# Minibinder substitutions against a TusA family sulfurtransferase

The starting design was a 74-residue minibinder that laid its first helix across a mostly helical face of the target, a bacterial TusA family sulfurtransferase. Every structure and binding outcome here came from computation rather than experiment.

Target sequence: MTTSIAADKVLDCTGLLCPIPVIKTSKAIKEIEVGQVLKMIATDPGAPADMEAWAKQTGNELLASEKENGTFVFFIRRTQ

Starting design: SEEEEEEDELELEAIAELEGYLDYVLVAIARDDERGIERALRGVRRLPGRKSRRFRRIYRRIMRAVREFYRRRQ

In silico complex, binder last:
Amino acid sequence: MTTSIAADKVLDCTGLLCPIPVIKTSKAIKEIEVGQVLKMIATDPGAPADMEAWAKQTGNELLASEKENGTFVFFIRRTQ
Amino acid sequence: SEEEEEEDELELEAIAELEGYLDYVLVAIARDDERGIERALRGVRRLPGRKSRRFRRIYRRIMRAVREFYRRRQ
Repeated sequence: MTTSIAADKVLDCTGLLCPIPVIKTSKAIKEIEVGQVLKMIATDPGAPADMEAWAKQTGNELLASEKENGTFVFFIRRTQ
Repeated sequence: SEEEEEEDELELEAIAELEGYLDYVLVAIARDDERGIERALRGVRRLPGRKSRRFRRIYRRIMRAVREFYRRRQ
């Protein structure tokens, strides 16, 4: 389901706990251009809910949220 | 100078990290997640202190948002 989405930047947050994946995502999203896609990988069980709320709060677009073998993979498009 | 340029880069990095904490604090407030707010504040307190106006402005935004969260709960 996410294999068709190309990412312009990959951020590995595996092993990191709340709130660190969100903080790193906020920084990383500003390092790509508007319209580009960030792939973020996390293992924190809270990451899916945090990322959904983060996208809503910041206005960035959460294109995909997947779980694969105990890891969570997010694709976010920078909108602003 | 190279030393001034390196210190400017450290300041910008600290600001970017603090902006990430602001984003998370707002998420935690929206989710009514008091423990998330407390974790974020512990992280903010560990950041190297910076004196720039931009850093202090963001810090004050974080603290104002947190103060309003607790005021609403009284």

On helix 1 of the binder, Glu19 formed a salt bridge with target Lys30, and Asp23 hydrogen-bonded to target Ser26 while resting against Thr58. Binder Tyr21 lay against target Ile23, and binder Tyr24 covered target Cys18, Pro19 and Val22. Further along, binder Leu26 met target Gln57, and binder Val27 sat against target Ala53 and Trp54. Binder Arg31 reached over target Ala49 and Ala53 and paired with Asp50.

## Early helix 1 and the helix 2 edge

The L12R design was predicted to bind about as strongly as the running best, at this point the starting design. Neither leucine nor arginine kept a contact with the target from this helix 1 position, which probably explains why the added charge mattered little. Leu12 stayed.

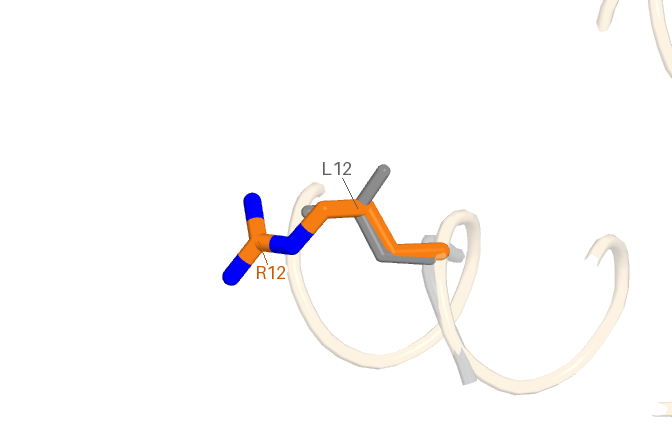
L12R, with no target residue near enough to draw; close-ups show the old side chain in gray, the new one in orange and any target residues in blue. These views use one predicted model apiece and draw its polar contacts as dashes; some don't hold up in repeat predictions, and the text doesn't count them.

The R39M variant showed essentially unchanged predicted binding. On binder helix 2, Arg39 had only grazed the target loop residues Cys18 and Pro19, whereas methionine settled against both. The closer nonpolar contact brought no clear benefit, and the substitution was not kept.

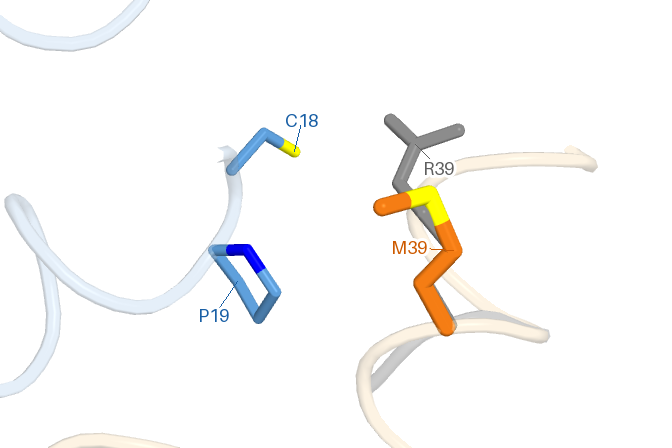
R39M beside target Cys18 and Pro19.

## The target-facing side of helix 1 and its flank

G20V was strongly unfavorable for predicted binding. Binder Gly20 had lightly touched target Ile23 and Ser26, and with valine there the binder could no longer be placed reliably. The branched side chain was probably too bulky for a spot where the two helices pass so closely.

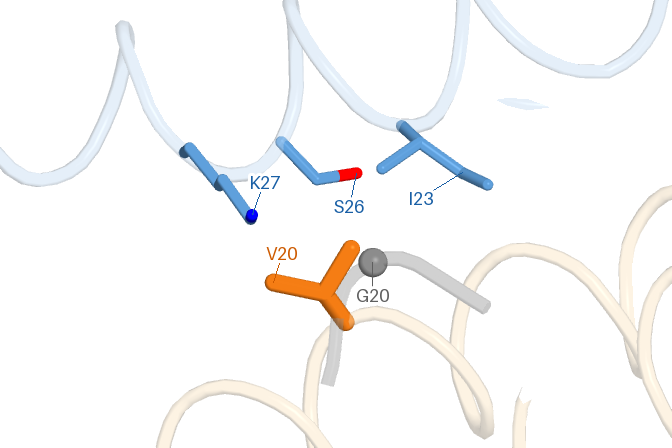
G20V with target Ile23, Ser26 and Lys27.

Against the running best, the R31W variant lost heavily on predicted affinity. Tryptophan kept the contact with target Ala53 but gave up both Ala49 and the salt bridge to Asp50. A new contact between binder Ala16 and target Lys27 did not compensate. The lost charge pair was a likely cause, since an indole ring cannot balance a carboxylate as arginine does.

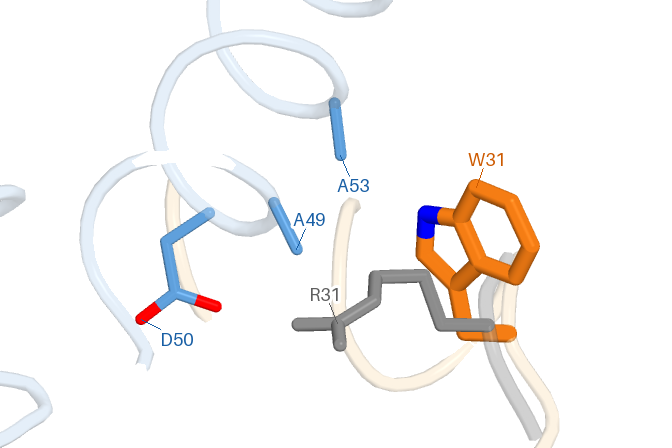
R31W with target Ala49, Asp50 and Ala53.

The E13R design was computed to bind more weakly than the running best. Neither residue held a lasting contact with the target, so direct contacts did not explain the loss. One possibility is that the charge reversal was felt at a distance by the positively charged target Lys27.

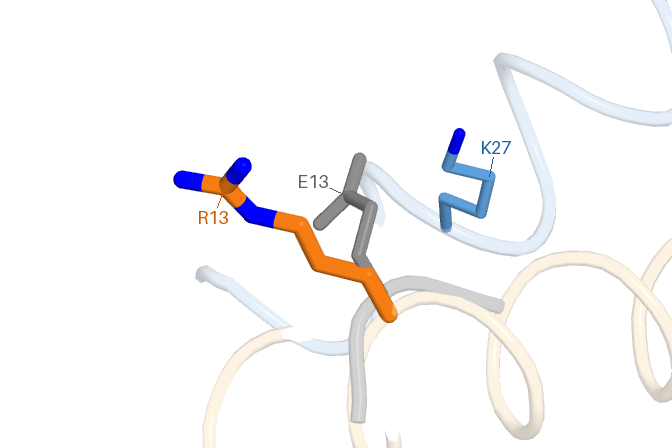
E13R and target Lys27.

The D23K variant showed much poorer predicted binding. Binder Asp23 had hydrogen-bonded to target Ser26 and leaned on Thr58, while the lysine variant gave no dependable bound arrangement. Lysine is longer and, when charged, cannot accept a hydrogen bond. It may also have been repelled by nearby target Lys30.

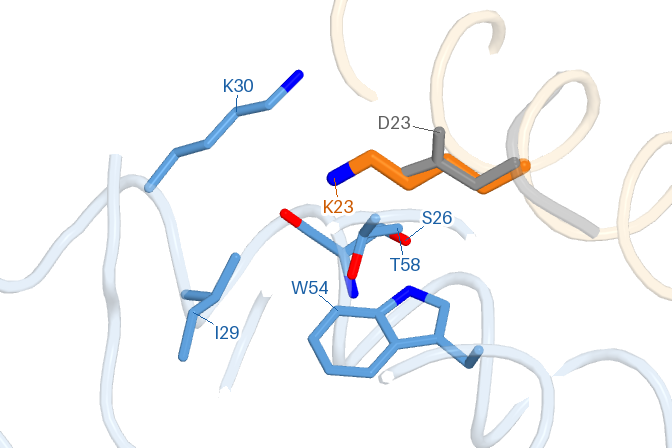
D23K laid onto the earlier design's pose, with target Ser26, Ile29, Lys30, Trp54 and Thr58.

G20A was favorable for predicted binding and became the running best. Where glycine had only brushed the target, alanine fitted against target Ile23 and Lys27, and binder Glu17 gained a salt bridge to that same lysine. Taken with the valine result, this suggested a shallow space with room for a methyl group and little more.

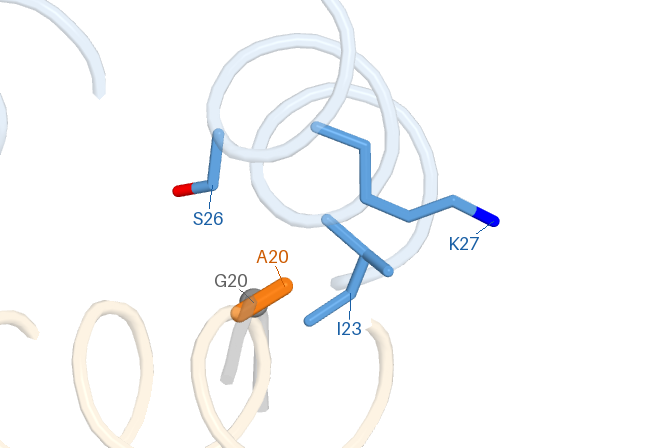
G20A with target Ile23, Ser26 and Lys27.

Against the running best, now carrying G20A, the E17R variant lost by a wide margin on predicted affinity. Binder Glu17 had lain along target Lys27 and formed a salt bridge with it. Arginine put a positive charge next to that lysine, most likely turning an attraction into a repulsion.

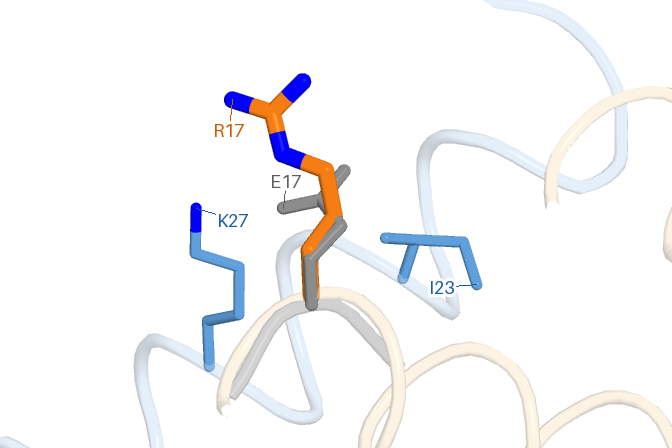
E17R with target Ile23 and Lys27.

## Helix 2 and a loop beyond it

The R39L design was predicted to bind more strongly than the running best, and the substitution was carried forward with G20A. Leucine made a firm contact with target Cys18, replacing arginine's glancing approach to Cys18 and Pro19. Nonpolar contact alone did not explain the gain, because methionine had met both residues without benefit. Leucine's shorter, less flexible side chain may have suited the site better, although methionine was tried only before Ala20 was present.

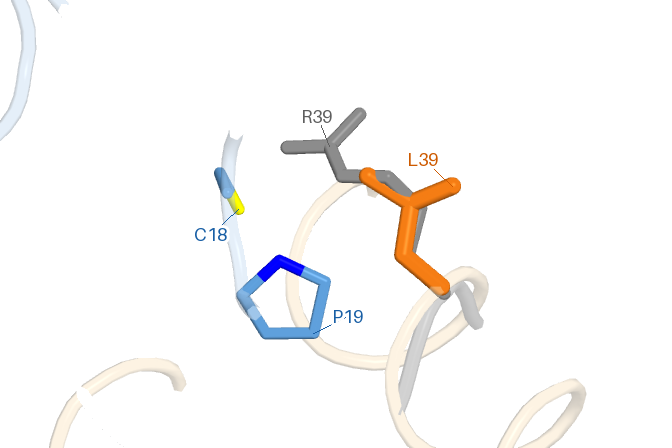
R39L beside target Cys18 and Pro19.

The S52L variant showed about the same predicted binding as the running best, G20A+R39L. This binder loop position had no persistent contact with the target as either serine or leucine, so the added hydrophobic surface apparently had no partner. Ser52 was retained.

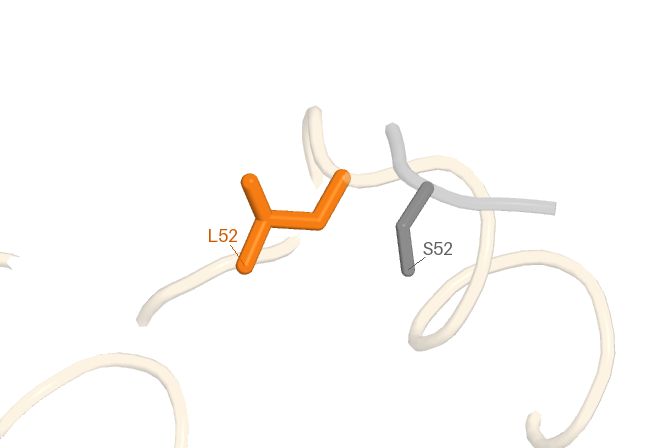
S52L, with no target residue within drawing range.

## The Ala53 and Trp54 patch of the target

V27Q was strongly unfavorable for modelled binding. In the running best, binder Val27 nestled among target Asp50, Ala53 and Trp54. With glutamine, no trustworthy placement of the binder emerged. A compact hydrocarbon suits alanine and tryptophan neighbors, whereas a longer, polar amide was probably hard to bury there.

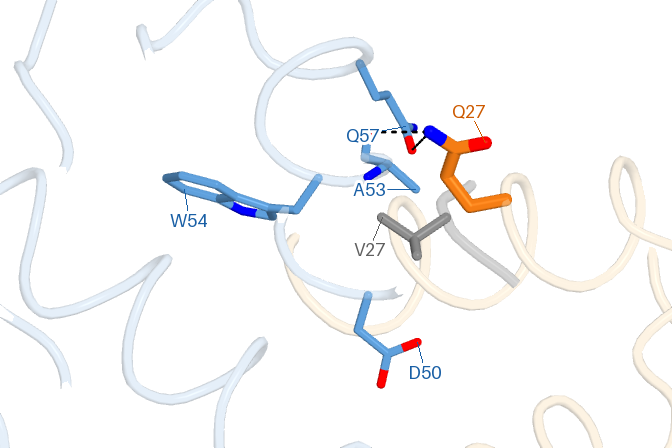
V27Q with target Asp50, Ala53, Trp54 and Gln57.

## Along helix 1 and its adjoining loop

Against the running best, the E4W variant roughly tied on predicted affinity and was not kept. Near the binder's N-terminus, neither glutamate nor tryptophan engaged the target. Even a large aromatic ring seemed to add nothing without a surface to rest on.

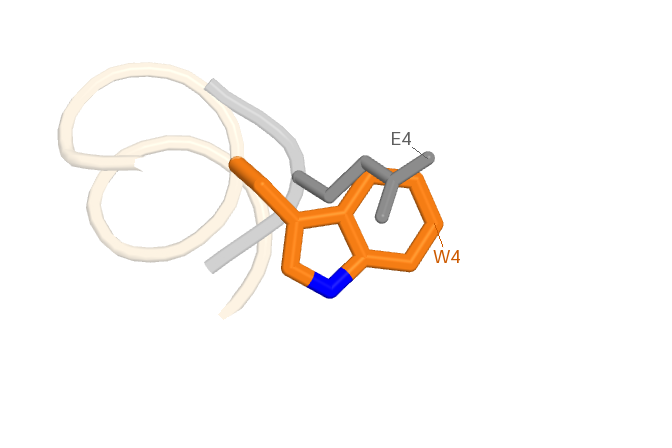
E4W, with no target residue close enough to show.

The D32E design was computed to bind about as strongly as the running best. The substitution lengthened a binder loop side chain by one methylene and preserved its negative charge. Neither form made a stable contact with the target, and Asp32 stayed.

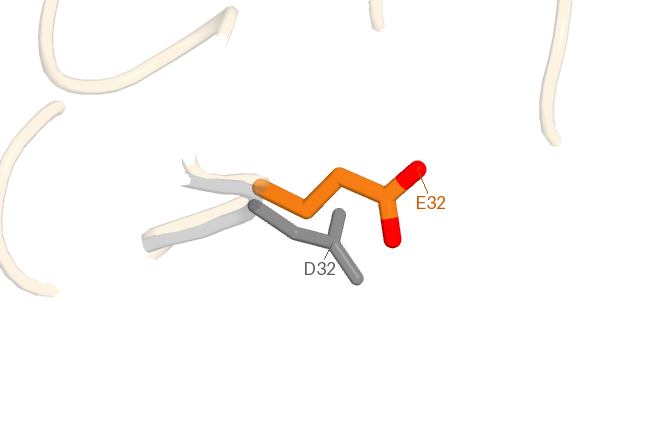
D32E, with no target residue near enough to appear.

The E17Q variant showed poorer predicted binding. Glutamine still reached target Lys27, but through a hydrogen bond in place of the salt bridge. The loss was smaller than with arginine, which suggested that charge mattered at binder position 17: negative was preferred, neutral was costly and positive was costlier still.

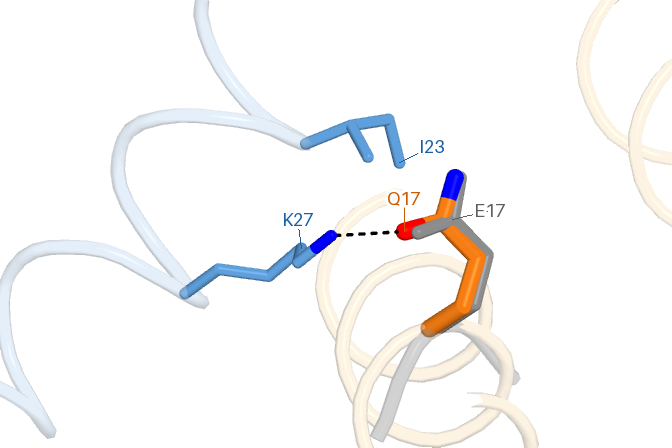
E17Q with target Ile23 and Lys27.

L10E was neutral for predicted binding and was not adopted. This early helix 1 position had no regular partner on the target before or after, consistent with its tolerating a switch from a hydrophobic to an acidic side chain.

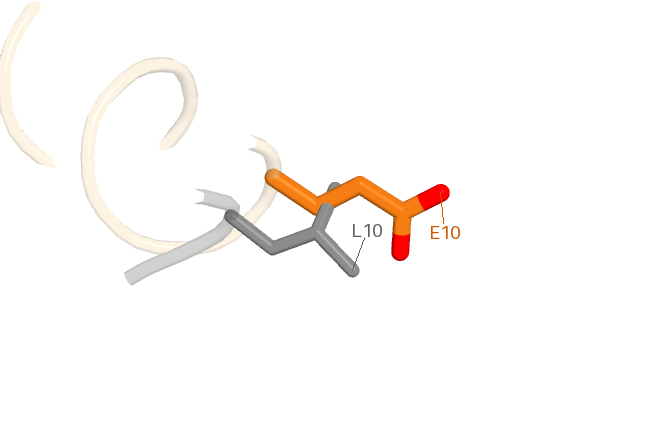
L10E, with no target residue close enough to draw.

Against the running best, the A30L variant came out about even on predicted affinity. Binder Ala30 had skimmed target Gln57, while leucine rested on target Ala53. Binder Val27 and Arg31 already contacted that alanine, so there may have been little left to gain. Ala30 was retained.

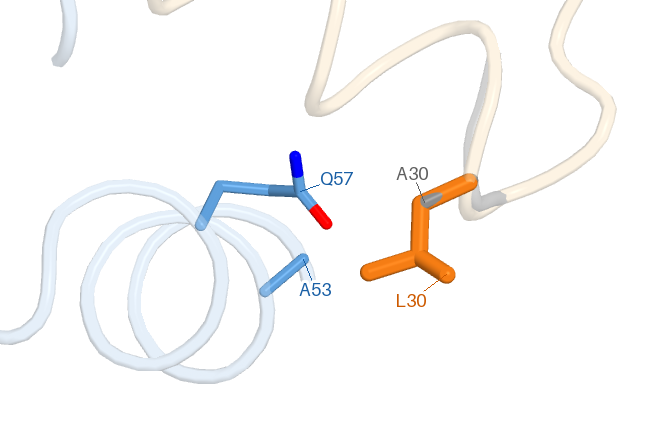
A30L with target Ala53 and Gln57.

## The whole interface

The best design overall was G20A+R39L. It was predicted to bind far better than the starting design, and its interface was modelled with confidence.

Final design: SEEEEEEDELELEAIAELEAYLDYVLVAIARDDERGIELALRGVRRLPGRKSRRFRRIYRRIMRAVREFYRRRQ

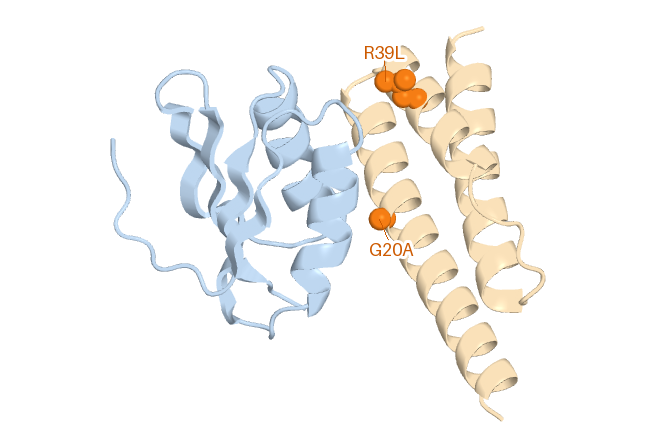
The final complex, with the target in pale blue, the binder in pale orange and the G20A and R39L side chains as orange spheres.

The predictions favored a binder helix whose charges complement the target: Glu17 opposite target Lys27, Arg31 opposite target Asp50, and Asp23 as a short acidic partner for target Ser26. They also favored closely sized nonpolar side chains, with binder Ala20 against target Ile23 and Lys27, binder Val27 against target Ala53 and Trp54, and binder Leu39 against target Cys18.

Binder Glu19, Tyr21, Tyr24 and Leu26 also formed part of the interface, but they were never substituted, so their importance remained untested. The same held for binder Asp33, whose negative charge ended up close to that of target Asp50.

The changes to avoid, by these predictions, were positive charge at binder positions 13, 17 or 23, a neutral amide at 17 or 27, valine's bulk at 20, and tryptophan in place of Arg31. The substitutions tried at binder positions 4, 10, 12, 32 and 52, away from the contact surface, made little difference, and the extra contacts from Met39 or Leu30 were not enough to improve expected binding.